Designing a minibinder for a Deinococcus CBS domain protein

The target is a CBS domain-containing protein from Deinococcus.

Target sequence: MLVHELMSAPAVVAPPSLSLPDAAHLMKSRGIRRLPVVDGSRLVGIVTDRDIREALPSKVSSLSPWEATTRLAAVSVQDVMRRSVLTTTADADARDAAHTLLHHRVGALPVIDDAGTVIGLLTVSDVLRDYARPAAAPGAPEARP

Starting binder: SAKAIARFLRNMAILTLYNPELKQILKDFIEKLEKSGVLSKEDAEAMMKLYEEYYEKIKRESQ

The predicted pose of the binder on its target:
Amino acid sequence: MLVHELMSAPAVVAPPSLSLPDAAHLMKSRGIRRLPVVDGSRLVGIVTDRDIREALPSKVSSLSPWEATTRLAAVSVQDVMRRSVLTTTADADARDAAHTLLHHRVGALPVIDDAGTVIGLLTVSDVLRDYARPAAAPGAPEARP
Amino acid sequence: SAKAIARFLRNMAILTLYNPELKQILKDFIEKLEKSGVLSKEDAEAMMKLYEEYYEKIKRESQ
């Protein structure tokens, strides 16, 4: 089983200059929790819904909501993104990619082509959806390895 | 400016989806401005209404 059979494609990506509130809106409106950050065609990082939550003002902040939100709107995804991003390829073995997710404790792997262009995203949810898929025909002979 | 206020309220609405406590924080901030005389009662009510309209629109988009 290959990564492209399980991955979400095309990937929803963000430019490095996208503001944090706009990244939050994109994630919510598309029902996704992670955005590969792409400068032109080049993968430069990944930002997550947790990164957004951690950038939000805390209750103990001395800043007013106006000041905090104005500062947050000036923050771009490149300011908070993880720059060391593990990737996979469309033709990689999906079990190896799943092992990488677990071993490195990451929730997603951007899928890149030979040119380094992000063509998809493989998430823990993608792997779980395939594993949890109902068996189509349980009567099929299991003696055929 | 009206544009800056609208952008502030939109951003608060988006971020409330990530931290629901931000709604109460906004209410308290607007109430403080009303009590200090910076905002009229009518303007405070209009701001909360605009925030709620943004919030419901964004919430529907995430469905």
């Amino acid at each position: 089983m290959l990564v492209h059979e399980l991955m979400s494609a095309p990937a929803v990506v963000a430019p490095p200059s996208l503001s944090l509130p706009d990244a939050a809106h994109l994630m919510k409106s598309r029902g996704i929790r992670r955005l590969p950050v792409v400068d032109g065609s080049r993968l430069v990082g990944i930002v997550t819904d947790r990164d957004i939550r951690e950038a939000l003002p805390s209750k103990v902040s001395s800043l007013s909501p106006w000041e905090a939100t104005t500062r947050l709107a000036a923050v771009s995804v490149q300011d908070v993104m993880r720059r060391s991003v593990l990737t996979t390829t469309a033709d990689a073995d999906a079990r190896d990619a799943a092992h990488t997710l677990l071993h490195h404790r990451v929730g997603a792997l951007p899928v890149i082509d030979d040119a380094g262009t992000v063509i998809g995203l493989l998430t823990v949810s993608d792997v779980l959806r395939d594993y949890a898929r109902p068996a189509a025909a349980p009567g099929a002979p299991e003696a055929r390895p | 400016s009206a544009k800056a206020i609208a952008r502030f309220l939109r951003n608060m609405a988006i971020l409330t989806l990530y931290n629901p406590e931000l709604k109460q924080i906004l209410k308290d901030f607007i109430e403080k401005l009303e009590k200090s005389g910076v905002l009229s009662k009518e303007d405070a009510e209009a701001m909360m209404k605009l925030y709620e309209e943004y919030y419901e629109k964004i919430k529907r988009e995430s469905q």

Every structure and binding outcome here is a computed prediction, with no experiment behind it.

The first mutant changes F to W at position 8, in the binder's first helix. The starting design, our incumbent, has no reliable placement on the target, so F8 has no contacts to assign. Is the target predicted to be held more firmly after this mutation?

Result: No, less firmly. The mutant cannot be placed reliably either. The larger double ring of tryptophan may be hard to accommodate, but there are no contacts to confirm it.

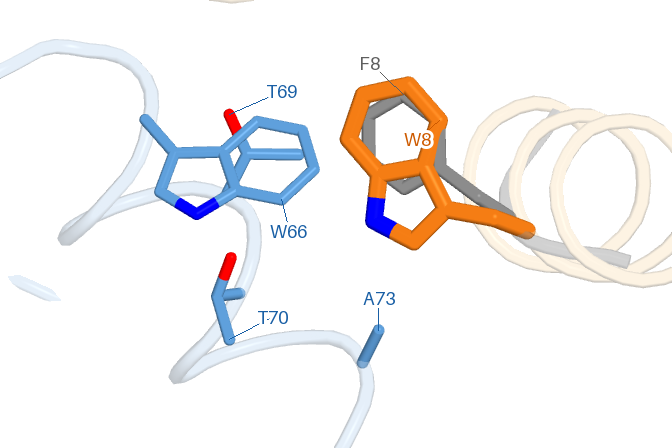
F to W at binder position 8, with the old binder overlaid on the new pose, the old side chain in gray, the new one in orange, and target W66, T69, T70 and A73 in blue. Dashes in these pictures mark polar contacts in a single prediction; some don't hold up in repeat predictions, and the text doesn't count them.

Would F to T at position 8, replacing the same unplaced ring with a small polar side chain, be expected to raise or lower binding?

Result: Lower it, most likely, and the pose stays uncertain. Both a larger and a smaller residue fall behind, which suggests that phenylalanine has a suitable size and hydrophobic character. F8 stays.

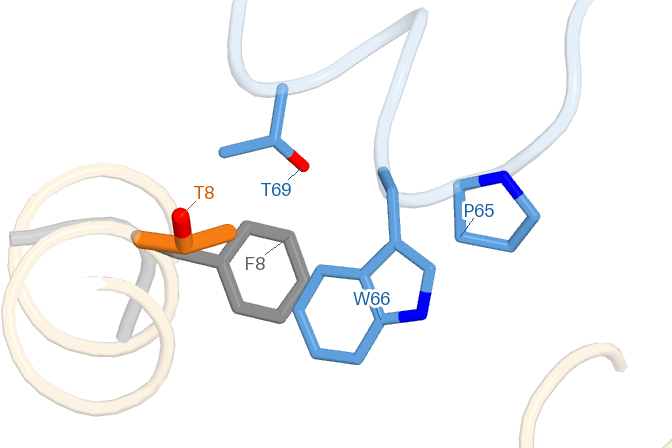
F to T at binder position 8, with target P65, W66 and T69.

Binder A4, near the start of the first helix, also has no defined partner. Does A to E at position 4 gain or lose predicted affinity?

Result: Neither, to any clear degree. The glutamate rests against target W66, perhaps through the nonpolar stem of its side chain, but this brings no evident advantage and A4 is kept.

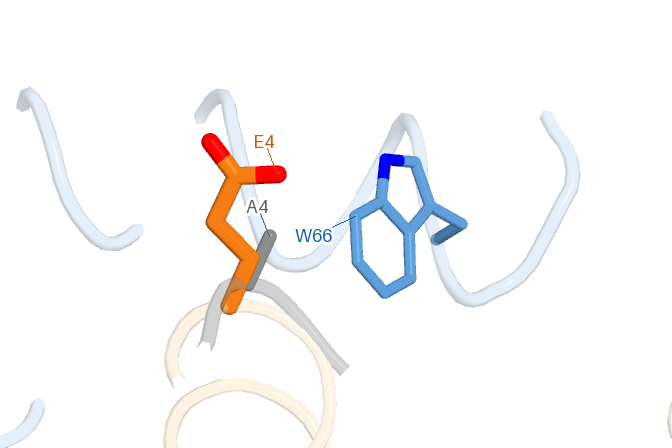
A to E at binder position 4, with target W66.

Farther along that helix, L to K at position 15 puts a positive charge in place of a leucine whose contacts are unresolved. Is the modelled grip any firmer?

Result: No, it is weaker. No dependable pose emerges, so a preference for a hydrophobic side chain here is only an inference.

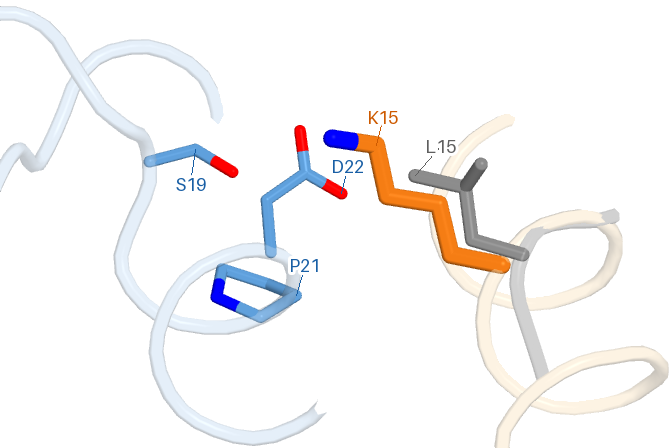
L to K at binder position 15, with the old binder overlaid on the new pose, beside target S19, P21 and D22.

N11 is a polar residue in the binder's first helix, again with no established contacts. Should N to L at position 11 raise or lower binding?

Result: Lower it, according to the prediction. Leucine is close to asparagine in size but lacks its hydrogen-bonding amide. With the placement still in doubt, contacts cannot tell us whether that is the cause.

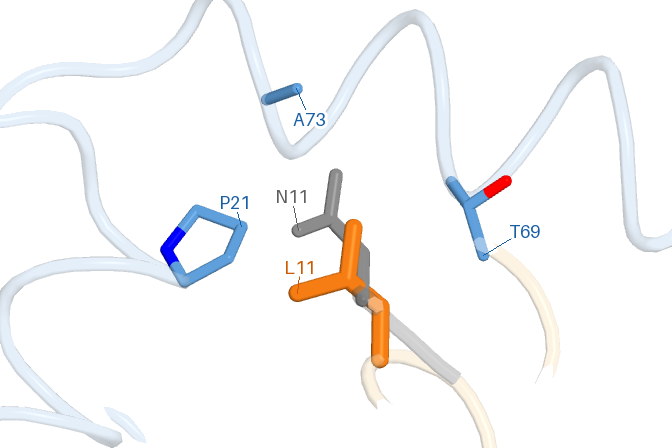
N to L at binder position 11, with target P21, T69 and A73.

Y to E at position 18 trades an aromatic ring late in the first helix, its partners unknown, for a carboxylate. Does this mutant gain or lose affinity against the incumbent?

Result: It loses predicted affinity and has no trustworthy pose. Either the missing ring or the added negative charge could be responsible.

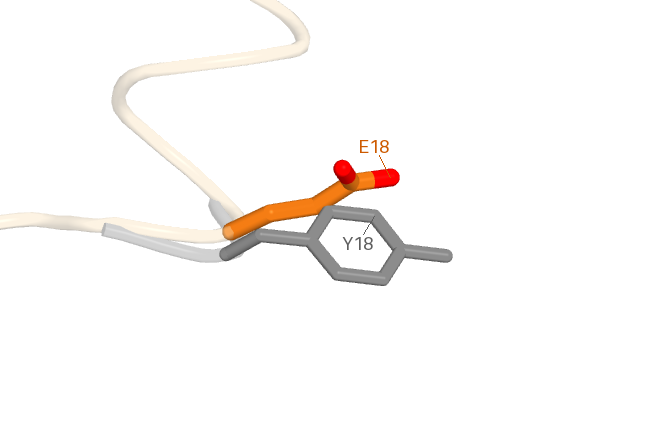
Y to E at binder position 18, with the old binder overlaid on the new pose and no target residue near enough to draw.

L to F at position 15 keeps this unplaced site hydrophobic while making it aromatic. Does that leave the target more firmly bound?

Result: No, binding is predicted to be less firm, and the pose remains unsettled. Since lysine and phenylalanine both trail leucine, the position may need a nonpolar side chain of a particular size and shape.

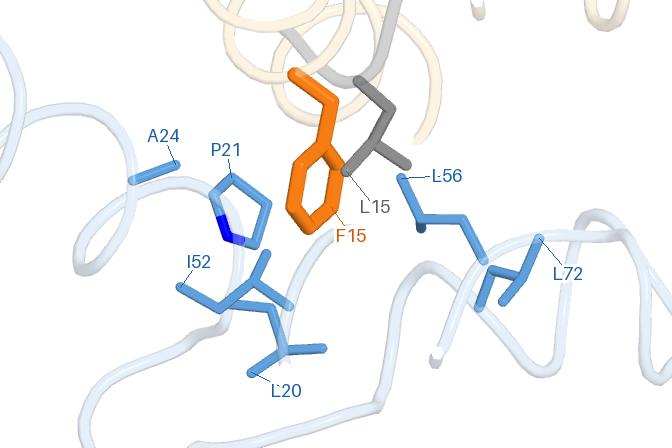
L to F at binder position 15, with target L20, P21, A24, I52, L56 and L72.

Binder M12 is a flexible residue in the first helix, with no assignable contacts. Would M to Y at position 12 be expected to raise or lower binding?

Result: Raise it, and by a lot. The binder now takes a credible pose, with Y12 against target P65. Aromatic rings stack well on proline, and that pairing plausibly helps settle the helix onto the target. This mutant becomes the incumbent.

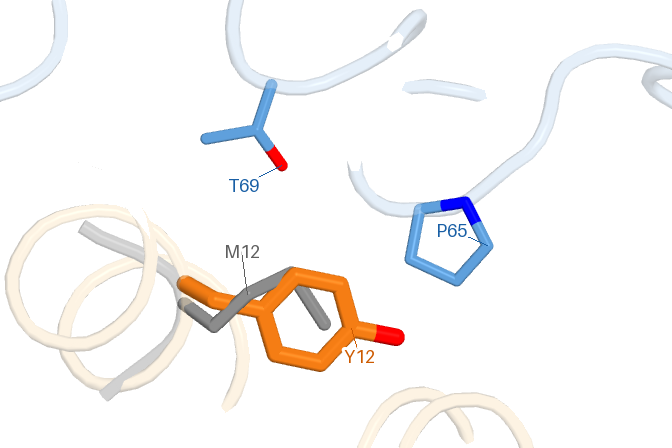
M to Y at binder position 12, with target P65 and T69.

In the new incumbent, I58 on the third helix lies against target H25. Does I to F at position 58 gain or lose affinity?

Result: It gains a great deal of predicted affinity. F58 meets the same histidine, while a hydrogen bond from binder R10 to target H25 disappears. A flat phenyl ring probably fits against the histidine ring better than branched isoleucine does, enough to outweigh the lost bond. F58 is carried forward alongside Y12.

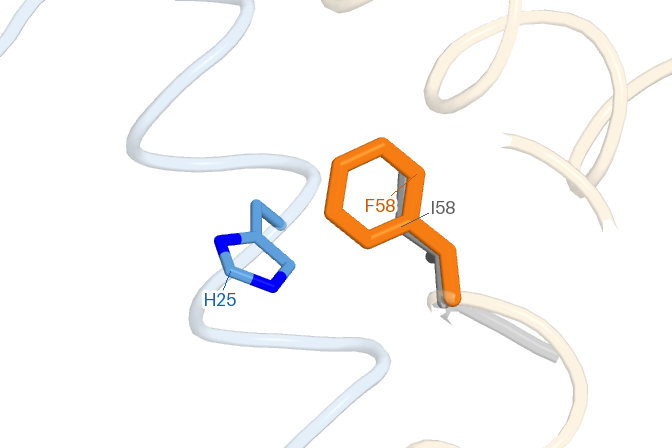
I to F at binder position 58, with target H25.

On the binder's second helix, I25 touches target K59. Does I to V at position 25, which trims away one carbon, tighten the modelled hold?

Result: No, it is about as firm as before. The valine only grazes target P65, so the contact with target K59 seems to contribute little. The incumbent keeps I25.

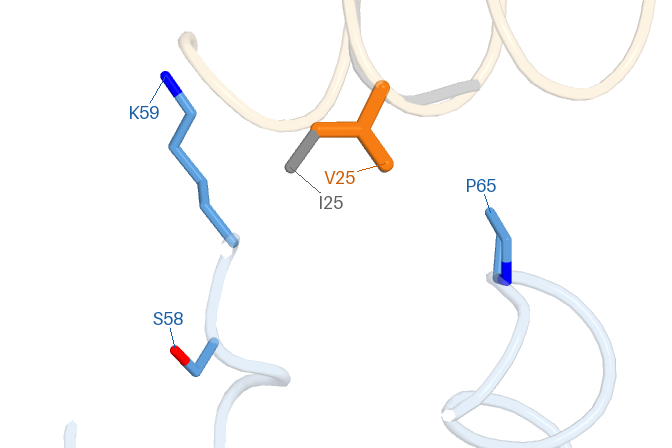
I to V at binder position 25, with target S58, K59 and P65.

L17, in the binder's first helix, leans on target K28. Is L to N at position 17 likely to raise or lower binding?

Result: Lower it sharply, in the prediction. The asparagine still reaches K28, but neighbouring binder Y18 loses its contacts with target K28 and D49. Lysine has a long hydrocarbon stem beneath its charged tip, and leucine probably covers it better than a polar amide can, helping to seat Y18 as well.

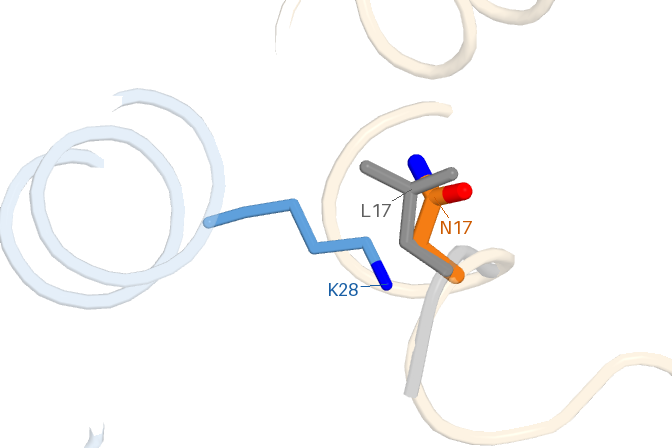
L to N at binder position 17, with target K28.

One turn earlier, binder I14 sits against target A24 and H25. Does I to T at position 14 bring a gain or a loss in affinity?

Result: A large predicted loss, and the binder no longer has a reliable placement. Threonine is branched like isoleucine, but it is smaller and carries a hydroxyl. This patch of the target appears to need the fuller hydrophobic side chain.

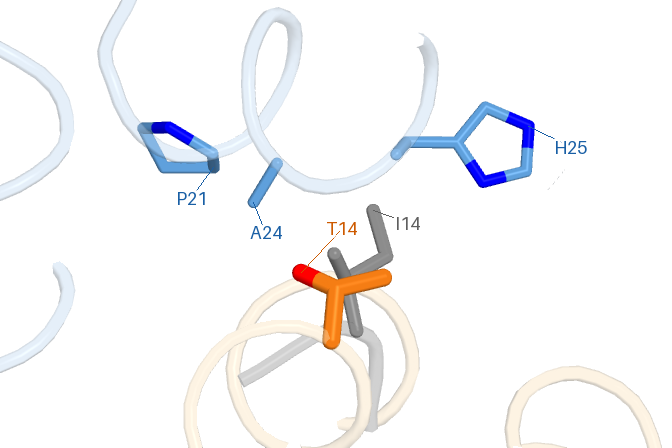
I to T at binder position 14, with target P21, A24 and H25.

L22, in the binder's second helix, contacts target P57. Is the target bound more firmly after L to I at position 22?

Result: No, far less firmly, as modelled. The isoleucine meets target L56 instead. Elsewhere, binder R10 recovers its hydrogen bond to target H25, and binder Y12 and I14 reach target L72 and P21, respectively. But binder A4 and I5 come away from target W66, and binder F8 from target P65. Moving a branch point seems to shift the whole binder, and the added contacts apparently cannot replace those at the start of the first helix.

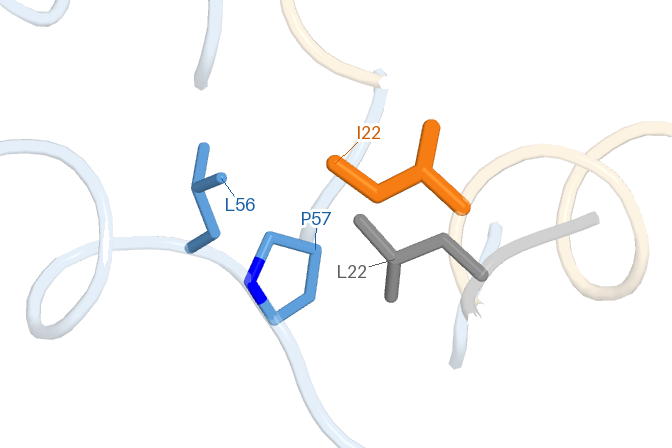
L to I at binder position 22, with target L56 and P57.

Near the end of the third helix, binder S62 touches target K28. Would S to W at position 62 be expected to raise or lower binding?

Result: Lower it, by a wide margin. The tryptophan keeps the K28 contact, and binder I25 picks up one with target P65, so the contacts do not explain the drop. The ring may simply be too bulky for this spot.

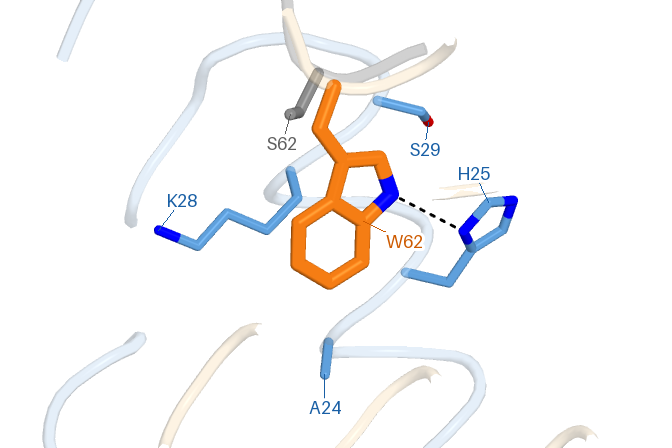
S to W at binder position 62, with target A24, H25, K28 and S29.

L to H at position 17 offers target K28 a polar ring in place of the leucine that rests on it. Does the mutant gain or lose affinity?

Result: It loses heavily in predicted affinity, and its pose becomes uncertain. Histidine and asparagine differ in shape but are both more polar than leucine, which supports the idea that a nonpolar surface suits this part of the lysine.

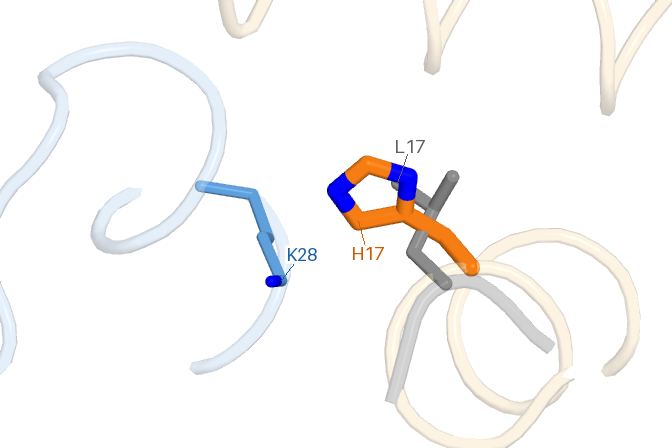
L to H at binder position 17, with the mutant overlaid on the earlier design's pose, beside target K28.

From the second helix, binder F29 lies across target S64, P65 and W66. Does F to W at position 29 leave the target more firmly held?

Result: Yes, the predicted hold is firmer. W29 touches the same residues, so the likely benefit is a broader ring covering them more fully. This mutant takes over as the incumbent, carrying Y12, W29 and F58.

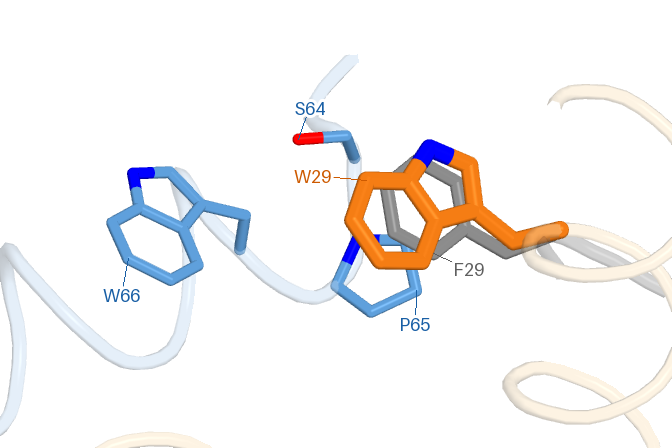
F to W at binder position 29, with target S64, P65 and W66.

Binder L26, on the same helix, makes only glancing contact with target P65. Should L to R at position 26 raise or lower binding?

Result: It is predicted to lower it greatly. The arginine finds no lasting partner on the target. Binder I14 and L15 gain contact with target P21, and binder N19 with target L56, while binder A4 and I5 lose target W66. The leucine may help hold the binder's own helices in position, so that a long charged replacement disturbs the interface from a distance.

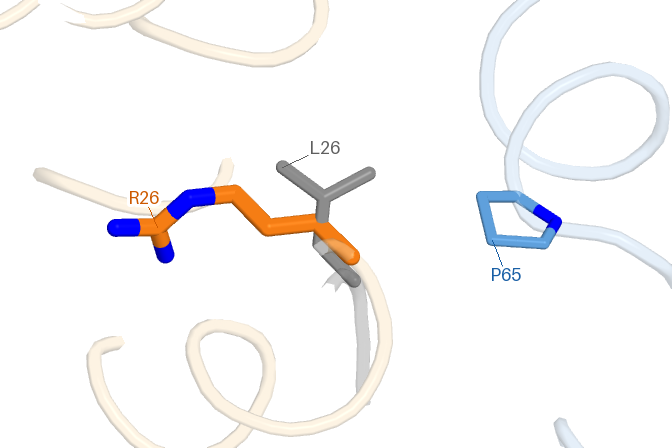
L to R at binder position 26, with target P65.

Y to A at position 12 leaves a methyl group where the first helix presents a ring to target P65. Is affinity gained or lost?

Result: Predicted affinity falls steeply. The alanine just brushes target T69, and binder A4 loses target W66, although binder E61 gains a contact with target S29. Methionine and alanine both fare much worse than tyrosine, which points to the ring against proline as the useful feature. Y12 stays.

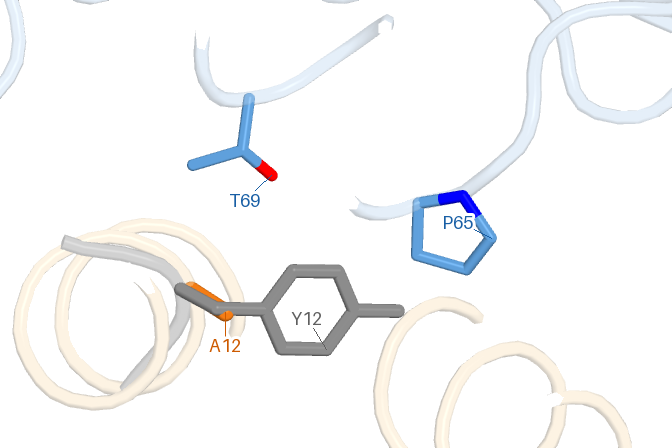
Y to A at binder position 12, with target P65 and T69.

The best design overall combines M to Y at position 12, I to F at position 58 and F to W at position 29. It is predicted to bind far better than the starting design, and its interface is modelled with confidence.

Final binder: SAKAIARFLRNYAILTLYNPELKQILKDWIEKLEKSGVLSKEDAEAMMKLYEEYYEKFKRESQ

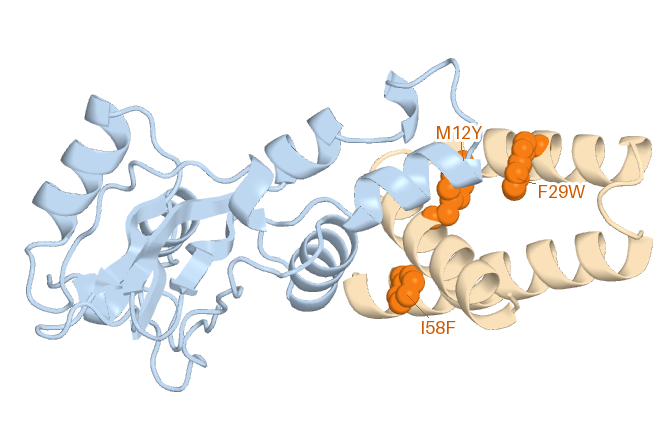
The final complex, with the target in pale blue, the binder in pale orange, and the side chains that differ from the start (Y12, W29 and F58) as orange spheres.

The predictions favor a binder that gathers aromatic rings around target P65 and W66. Binder Y12 meets the proline, while F8 and W29 touch both residues, and binder A4 and I5 add contact with the tryptophan. Ring size is specific to the site: tryptophan is preferred at position 29, but phenylalanine at position 8, at least in the starting design.

Along the rest of the first helix, the predictions favor aliphatic residues: I14 against target A24 and H25, L15 against target L56 and L72, and L17 against target K28. Binder Y18 hydrogen-bonds to the backbone of target A24 and nestles among target K28, D49, I52, R53 and L56, a role that suits a ring tipped with a hydroxyl. Polar residues have a place too, with binder R10 forming a salt bridge to target D22 and binder N11 resting on target P21. On the third helix, the favored arrangement is an aromatic F58 against target H25, a hydrogen bond from binder E61 to the same histidine, and a small S62 beside target K28.

The predictions argue against polar or charged replacements at binder positions 14, 15, 17 and 26, removing the rings at 8, 12 and 18, and adding bulk at 8, 15 and 62. They also disfavor leucine at 11 and even the modest switch to isoleucine at 22. New contacts elsewhere appear to be a poor trade whenever the start of the first helix pulls away from target W66.